Biochemist: The target is a bacterial methyltransferase protein, or possibly one domain of it. Its sequence is: MKIFKSKLQLKKVTATKRMKKITKKVILKQLKNVVDPELGVDIVSLGLVYDVISSKPKSSPSSCLVKVIMTLTSPGCPLAPIIHEQVENALMELKGVDDVEVEIVWDPPWNMEMASKETKLLLGW

The binder is an antibody Fv, with heavy (HC) and light (LC) chains each numbered sequentially. It starts as: VH: QVQLKESGPDLVQPSQTLSLTCTVSGFSFTVFTDHWVRQPPGKGLEWVGTLYLGGYKAYNSALKSRLSISRDTSKNQVFLKLSSLETEDTAMYYCTRSKFLIGIYSGMDYWGQGTSVTVSS VL: DIQMTQTTSSLSASLGDRVTFSCRASQDIENVLNWYQQKPDGTVKLLIFYASKLGSGVPSRFSGSGSGTDYSLTIANLEQEDFATYFCQQSRSVSQTFGSGTKLEIK

Here is the predicted structure of the unmutated complex.
């Protein structure tokens, strides 16, 4: 019965919409725009993204920090800084994200079975 | 079975643009990175640039302002363009290709025979 | 850019000898180091990648070793076809670099 009330409540609804939770699903969808420059496939379909975490720091509860825990196809990859920057830039485009942290890990080591079935077919794996 | 063959002019003049084509044949590769390497007469190998399968381009910083590397995947061709030629650009030019290896970064596995380019008035 | 130094410009050795080539990087390259053979006719072949892995079809008399900034290529039981120039190359950085090369002359 109450569709809209006051200008203040409409402003609250708008702000809530812009401030809605940054879920793992939203983060992973955005990360599909980040293409591994060596393989030409997105980092999610390659299985390079191990975990994504959104949090609100206690000292700054209006902030949203997104942490990405990911790997690369091999240690010593010369493109690591480029991929790191692409992940940061992609997630900073999400409304409500104030900071992005990328952690490159090597355990477990990546292997081709971590890629999607479609990706394995595309790359001849 | 993978074969790389460079082609283009053997004599060009200063200030002109060098255009080279690398034609690739073979049937076994789905993931590759393409490179150009040159060797001035009597000198060592010099990396010119790299074109990754995903489209990222890396250029030798000394050549970057004059250099363009591109690919036509449908024709299995890789291209080099180097503008504002100088006599110091005289070299043997090689196209090369790296294959993808899981867990290990490979070297330049495949080399063309090279094509000689002389920049002279 | 990462500088690759091959201080020896030429080596002389006899058939059957063991020879070792040295290559030094200006910074840690984490074993992303390759070795190439260039024959006198200009043909180039990958010998070693990732510091110690043999390239496709490369005889086992070739071996690579090293880590960090210091790397070596060894040819055991030197054969006539090994008369060539040997280059190291790093691909640890986006800007790749070759060493100046060491020519092997067979006596």
């Amino acid at each position: 019965m109450k569709i809209f009330k006051s200008k203040l409540q409409l402003k609250k609804v708008t702000a809530t919409k812009r401030m809605k939770k940054i879920t793992k699903k939203v983060i992973l969808k955005q990360l599909k725009n980040v293409v591994d420059p060596e393989l030409g496939v997105d980092i999610v379909s390659l299985g390079l993204v191990y975990d994504v975490i959104s949090s609100k720091p206690k000292s700054s509860p209006s902030s949203c920090l997104v942490k990405v825990i990911m790997t690369l196809t091999s240690p010593g990859c010369p493109l690591a800084p480029i991929i790191h920057e692409q992940v940061e830039n992609a997630l900073m485009e999400l409304k409500g994200v104030d900071d992005v942290e990328v952690e490159i890990v090597w355990d477990p080591p990546w292997n081709m079975e971590m890629a999607s079935k479609e990706t394995k077919l595309l790359l001849g794996w | 079975q993978v074969q790389l063959k460079e082609s283009g002019p053997d004599l060009v003049q200063p200030s002109q643009t060098l255009s080279l084509t690398c034609t690739v044949s073979g049937f076994s590769f789905t993931v590759f990175t393409d490179h150009w390497v040159r060797q001035p007469p009597g000198k060592g190998l010099e990396w010119v640039g790299t074109l990754y399968l995903g489209g990222y381009k890396a250029y030798n910083s000394a050549l970057k302002s004059r250099l363009s590397i591109s690919r036509d995947t449908s024709k299995n061709q890789v291209f080099l363009k180097l503008s504002s030629l100088e006599t110091e650009d005289t070299a043997m030019y090689y196209c090369t290709r790296s294959k993808f290896l899981i867990g290990i970064y490979s070297g330049m596995d495949y080399w063309g025979q090279g094509t000689s380019v002389t920049v002279s008035s | 850019d990462i500088q690759m130094t091959q201080t020896t410009s030429s080596l002389s050795a006899s058939l059957g000898d063991r020879v070792t080539f040295s290559c030094r990087a200006s910074q840690d390259i984490e074993n992303v180091l390759n070795w190439y053979q260039q024959k006198p006719d200009g043909t180039v072949k990958l010998l070693i990648f990732y510091a110690s892995k043999l390239g496709s079809g490369v005889p086992s008399r070739f071996s690579g070793s090293g880590s960090g900034t210091d790397y070596s290529l060894t040819i055991a039981n030197l054969e006539q076809e090994d008369f060539a120039t040997y280059f190291c190359q790093q691909s640890r950085s986006v800007s790749q670099t070759f060493g100046s090369g060491t020519k092997l002359e067979i006596k």

What site does it cover?

Structural biologist: Every structure and binding effect here is inferred by computation rather than observed. The site combines target loops around Glu38, Thr73 to Pro78 and Trp125 with hydrophobic helical residues such as Leu79, Ile82 and Leu123. I label binder residues HC or LC; unlabelled residues are the target's.

Biochemist: How does the first candidate, HC Leu53His + LC Val94Leu, fare?

Structural biologist: It is predicted to strengthen binding and becomes the best design so far, so both mutations carry forward. LC Val94 touches only Pro78, while the longer leucine also reaches Leu79 and Ile82. HC Leu53 merely grazes the target, whereas histidine rests against Leu39 and makes a backbone hydrogen bond with Glu38, as HC Gly54 now does too. HC Thr30 loses its hydrogen bond to Leu123. Better hydrophobic coverage and closer backbone pairing could both contribute.

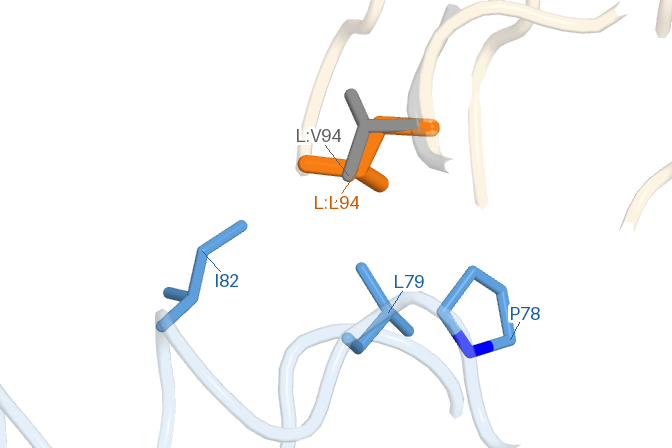
LC Val94Leu beside target Pro78, Leu79 and Ile82, with the old side chain gray, the new one orange and target residues blue. Dashes in these pictures mark polar contacts in a single prediction; the text goes by what most predictions agree on, which may be fewer bonds.

Biochemist: What about HC Tyr56Phe + LC Leu94Thr?

Structural biologist: The calculation strongly disfavors it against the best design so far. HC Phe56 keeps the tyrosine's contacts with Pro37, Leu79 and Ile82, but LC Thr94 no longer reaches Ile82, and HC Tyr105 loses Ser74 and Cys77. A short, polar threonine may suit this hydrophobic patch poorly, though the missing tyrosine hydroxyl could also matter.

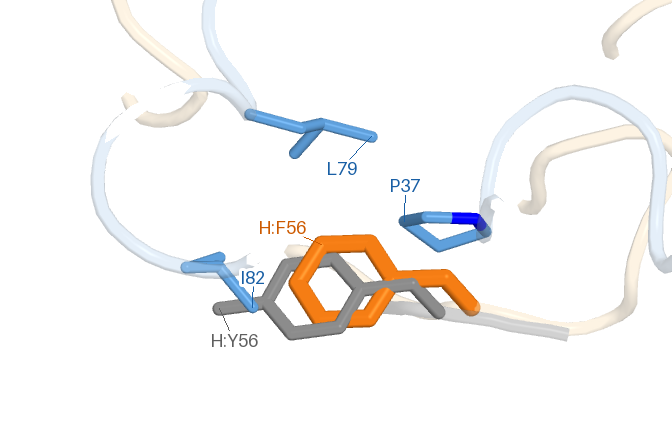
HC Tyr56Phe beside target Pro37, Leu79 and Ile82.

Biochemist: And HC Tyr56Met + HC Leu101Ala?

Structural biologist: That candidate underperforms in silico. HC Met56 touches the same residues as tyrosine, while HC Ala101 gives up a faint contact with Ser74. HC Tyr105 also leaves Ser74, and HC Thr30 trades packing against Leu123 for a hydrogen bond. Flexible methionine may be a poor substitute for a rigid ring, or the alanine may loosen its loop.

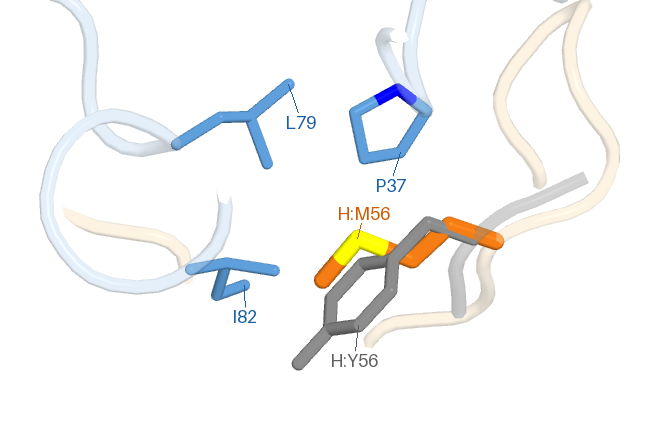
HC Tyr56Met beside target Pro37, Leu79 and Ile82.

Biochemist: What happens with HC Tyr52Ala + HC Gly54Ala?

Structural biologist: It is predicted to be very harmful. No reliable complex emerges, so I can reason only from the old contacts. Alanine removes the HC Tyr52 ring that lies against Glu38 and Leu79, and a methyl group at HC 54 might disturb backbone bonding to Pro37 and Glu38.

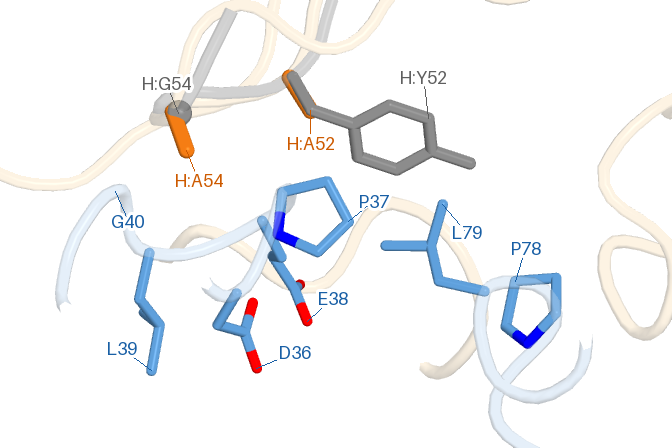
HC Tyr52Ala + HC Gly54Ala laid onto the earlier design's pose, with target Asp36 to Gly40, Pro78 and Leu79.

Biochemist: How about HC His53Tyr + HC Gly54Leu?

Structural biologist: This pair is predicted to weaken binding greatly, and the antibody's placement is uncertain. Both replaced residues hydrogen-bond to the backbone of Glu38. Such a close approach may depend on glycine's small size and unusual backbone freedom.

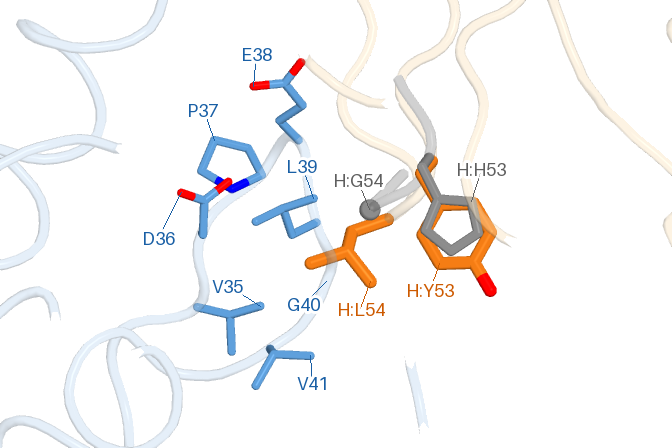
HC His53Tyr + HC Gly54Leu laid onto the earlier design's pose, with target Val35 to Val41.

Biochemist: What does HC Gly103Arg + LC Val32Ile do?

Structural biologist: It is predicted to be harmless but no improvement, so it is not kept. HC Arg103 retains the glycine's backbone hydrogen bond to Ser74 and also bonds to the backbone of Trp110. LC Ile32 sits more firmly against Gly76, and HC Tyr105 gains contacts from Ser74 to Gly76. The contacts don't explain why these additions bring no advantage.

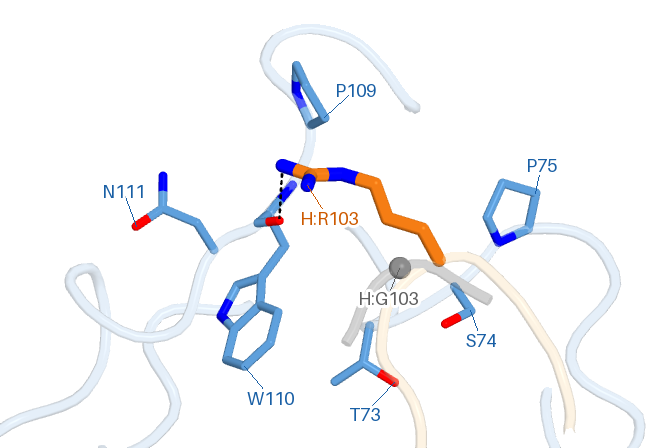
HC Gly103Arg near target Thr73 to Pro75 and Pro109 to Asn111.

Biochemist: And HC Thr30Gly + HC Tyr105Gly?

Structural biologist: It performs about equally in silico, and the best design so far stands. HC Gly30 only brushes Leu123, and HC Gly105 loses the ring's packing against Ser74, Cys77 and Pro78. I infer that these side chains contribute little on balance, despite touching the target.

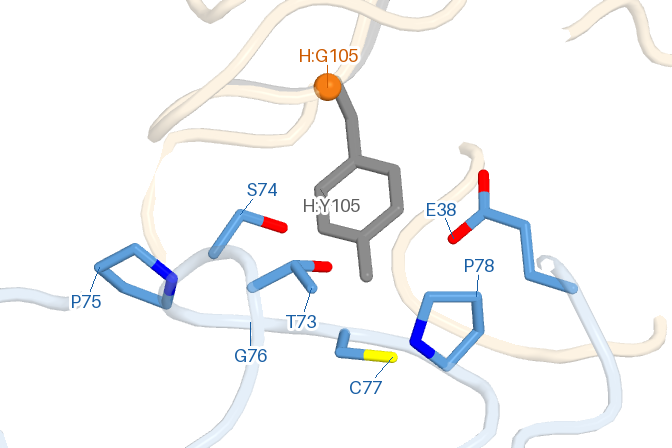
HC Tyr105Gly near target Glu38 and Thr73 to Pro78.

Biochemist: What comes of HC Phe100Leu + LC Val32Trp?

Structural biologist: It is heavily disfavored by the calculation, with no trustworthy pose. HC Phe100 nestles among Glu38, Leu39, Thr73 and Trp125, a space leucine may underfill. LC Val32 only skims Gly76, but tryptophan could be too bulky there.

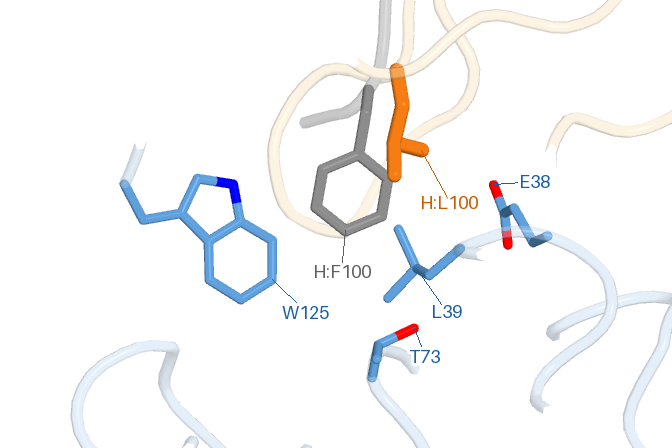
HC Phe100Leu among target Glu38, Leu39, Thr73 and Trp125.

Biochemist: How does HC His53Arg + HC Tyr105Gly compare?

Structural biologist: It is predicted to weaken binding. HC Arg53 bonds to the backbone of Leu39 but loses the histidine's packing there and its backbone bond with Glu38. HC Thr30 regains its hydrogen bond to Leu123, and HC Gly105 again just grazes Ser74. Since that glycine is tolerated in another pairing, arginine is the likelier cause, though it is not tested alone.

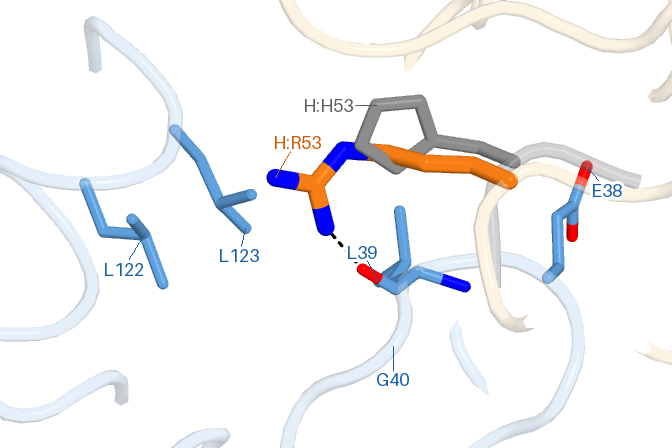
HC His53Arg near target Glu38 to Gly40, Leu122 and Leu123.

Biochemist: What about HC Tyr52Arg + LC Tyr50Trp?

Structural biologist: It underperforms badly in silico, leaving the new contacts unknown. Arginine might seem a natural partner for Glu38, but it sacrifices a ring that also covers hydrophobic Leu79. LC Tyr50 hardly reaches Pro75, and the effect of enlarging it can't be separated.

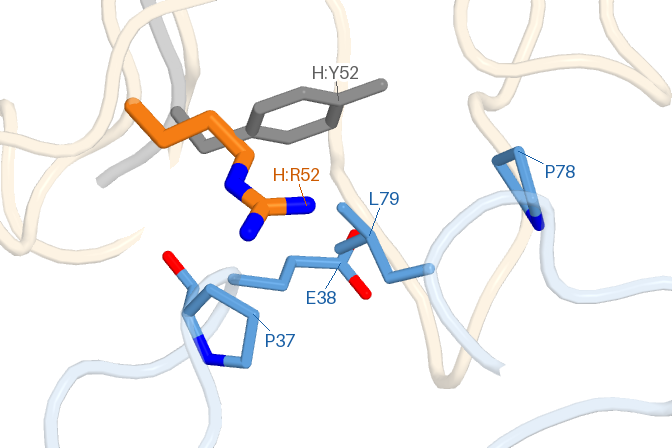
HC Tyr52Arg laid onto the earlier design's pose, with target Pro37, Glu38, Pro78 and Leu79.

Biochemist: And HC Tyr52Trp + HC Tyr105Phe?

Structural biologist: The calculation strongly disfavors it and finds no dependable arrangement. Both positions stay aromatic, but tryptophan may not fit where HC Tyr52 meets Glu38 and Leu79. HC Phe105 lacks only the hydroxyl of the ring that lies along Ser74, Cys77 and Pro78.

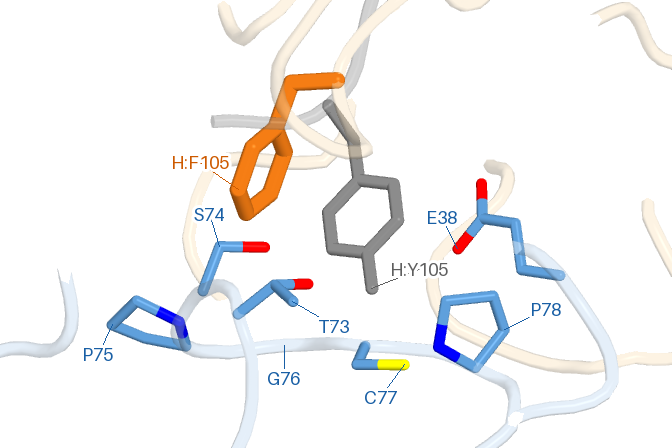
HC Tyr105Phe near target Glu38 and Thr73 to Pro78.

Biochemist: What is the result for HC Phe100Leu + HC Tyr105Phe?

Structural biologist: The combination is predicted to be harmful. HC Leu100 loses Thr73 and only skims Glu38, Leu39 and Trp125, whereas HC Phe105 keeps the tyrosine's contacts and adds Gly76. Looser packing at HC 100 is a plausible explanation, although neither mutation is isolated.

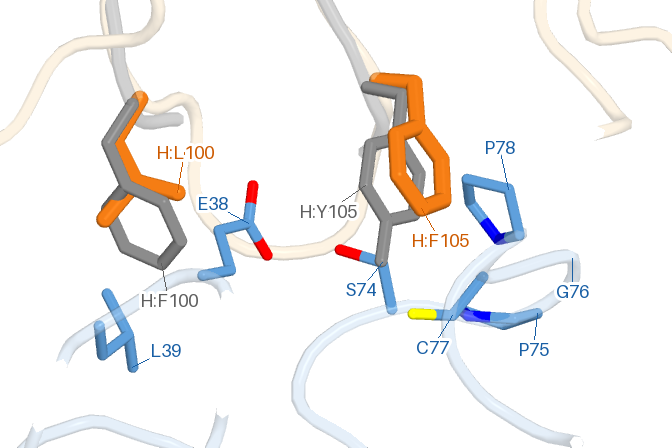
HC Phe100Leu + HC Tyr105Phe near target Glu38, Leu39 and Ser74 to Pro78.

Biochemist: How does HC Tyr52Thr + HC Gly103Arg do?

Structural biologist: It is predicted to weaken binding sharply, and no clear pose results. HC Arg103 is tolerated alongside LC Ile32, so suspicion falls on threonine, which is probably too short to span Glu38 and Leu79 as HC Tyr52 does.

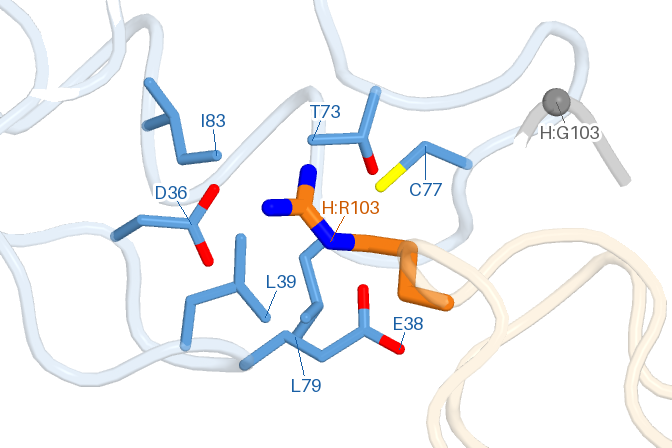
HC Gly103Arg laid onto the earlier design's pose, with target residues including Glu38, Leu39, Thr73 and Cys77.

Biochemist: And HC His53Tyr + HC Gly54Arg?

Structural biologist: This candidate underperforms by a wide margin in silico and can't be placed reliably. The backbone bonds to Pro37 and Glu38 may be disrupted. Alanine, leucine and arginine at HC 54 all accompany large predicted losses, though always with another mutation.

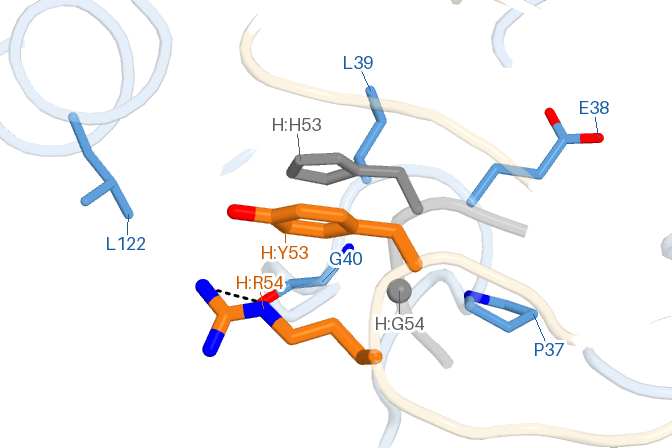
HC His53Tyr + HC Gly54Arg near target Pro37 to Gly40 and Leu122.

Biochemist: What happens with HC Tyr56Trp + HC Phe100His?

Structural biologist: Together they are predicted to be very harmful, with no credible interface to inspect. Tryptophan might crowd Pro37, Leu79 and Ile82, while the smaller, more polar histidine may pack poorly against Leu39 and Trp125.

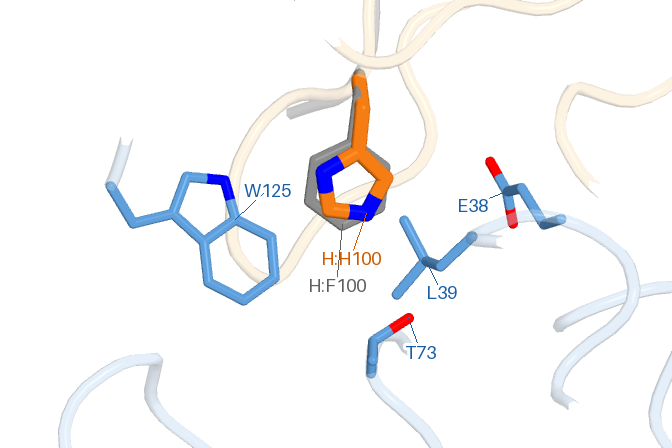
HC Phe100His among target Glu38, Leu39, Thr73 and Trp125.

Biochemist: How about HC Thr30Asp + LC Arg92Lys?

Structural biologist: It is disfavored by the calculation. HC Asp30 still lies against Leu123, but a charge beside that hydrophobic side chain may be costly in a way glycine is not. LC Lys92 loses the arginine's contact with Gly76 and only brushes Pro78. Either could be responsible.

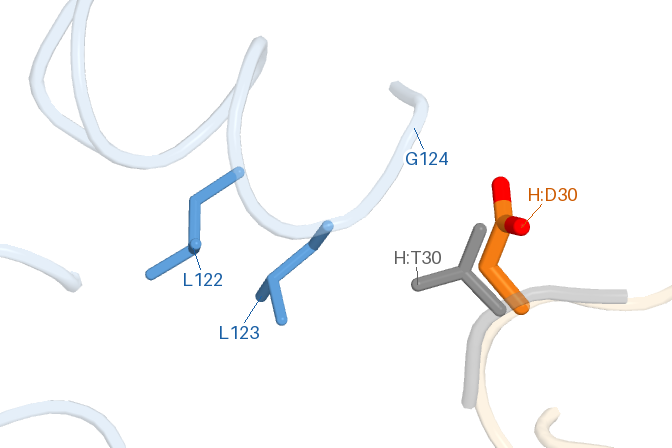
HC Thr30Asp beside target Leu122, Leu123 and Gly124.

Biochemist: What about HC Phe100Tyr + HC Tyr105Arg?

Structural biologist: It is predicted to strengthen binding greatly and becomes the best design so far. HC Tyr100 keeps a ring against Glu38, Leu39 and Trp125 and now hydrogen-bonds to Thr73. HC Arg105 gives up Pro78 but forms a salt bridge with Glu38, hydrogen-bonds to Ser74 and lies along Gly76 and Cys77. HC Ile102 also gains contact with Trp125. The benefit probably comes from adding matched polar partners while preserving packing, but neither mutation can take sole credit.

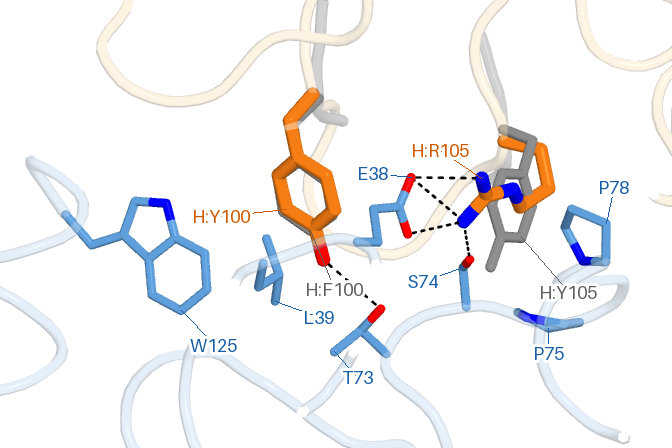
HC Phe100Tyr + HC Tyr105Arg near target Glu38, Leu39, Thr73 to Pro75, Pro78 and Trp125.

Biochemist: Which design is best overall?

Structural biologist: The one carrying HC Leu53His + HC Phe100Tyr + HC Tyr105Arg + LC Val94Leu. It far outperforms the start in silico, with a confidently predicted interface. Its sequence is: VH: QVQLKESGPDLVQPSQTLSLTCTVSGFSFTVFTDHWVRQPPGKGLEWVGTLYHGGYKAYNSALKSRLSISRDTSKNQVFLKLSSLETEDTAMYYCTRSKYLIGIRSGMDYWGQGTSVTVSS VL: DIQMTQTTSSLSASLGDRVTFSCRASQDIENVLNWYQQKPDGTVKLLIFYASKLGSGVPSRFSGSGSGTDYSLTIANLEQEDFATYFCQQSRSLSQTFGSGTKLEIK

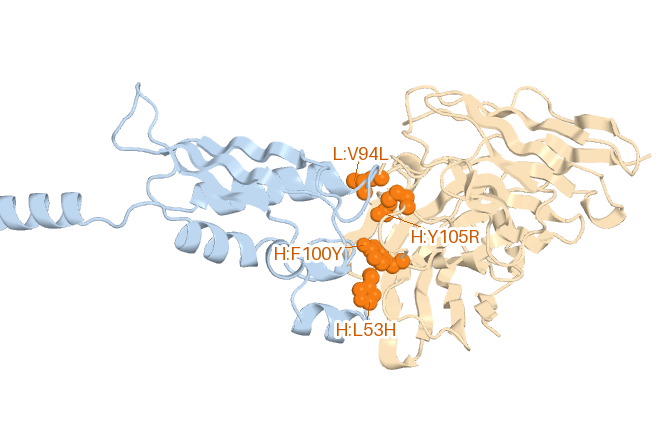
The whole final complex, with the target pale blue, the binder pale orange and side chains that differ from the start as orange spheres.

Biochemist: So what does this target want from a binder?

Structural biologist: The predictions favor surrounding Glu38 and Leu39. HC Tyr52 and HC Tyr100 supply rings, the latter with a hydroxyl for Thr73. HC Arg105 supplies a positive charge, and HC His53 and HC Gly54 pair with the target's backbone. They also favor hydrophobic cover for Leu79 and Ile82, from HC Tyr56 and LC Leu94. HC Val31 against Leu39 and Leu123, and HC Ile102 against Met112 and Trp125, add further packing but are never varied.

Because the mutations come in pairs, advice on single positions is tentative. The predictions argue against replacing HC Tyr52 or HC Tyr56, adding a side chain at HC 54, or putting leucine or histidine at HC 100. They also discourage arginine or tyrosine at HC 53, a short polar residue at LC 94 and an acid beside Leu123. Extra contacts alone are not enough: the favored design keeps rings and aliphatic chains on the hydrophobic patches and offers polar partners to Glu38, Thr73 and Ser74.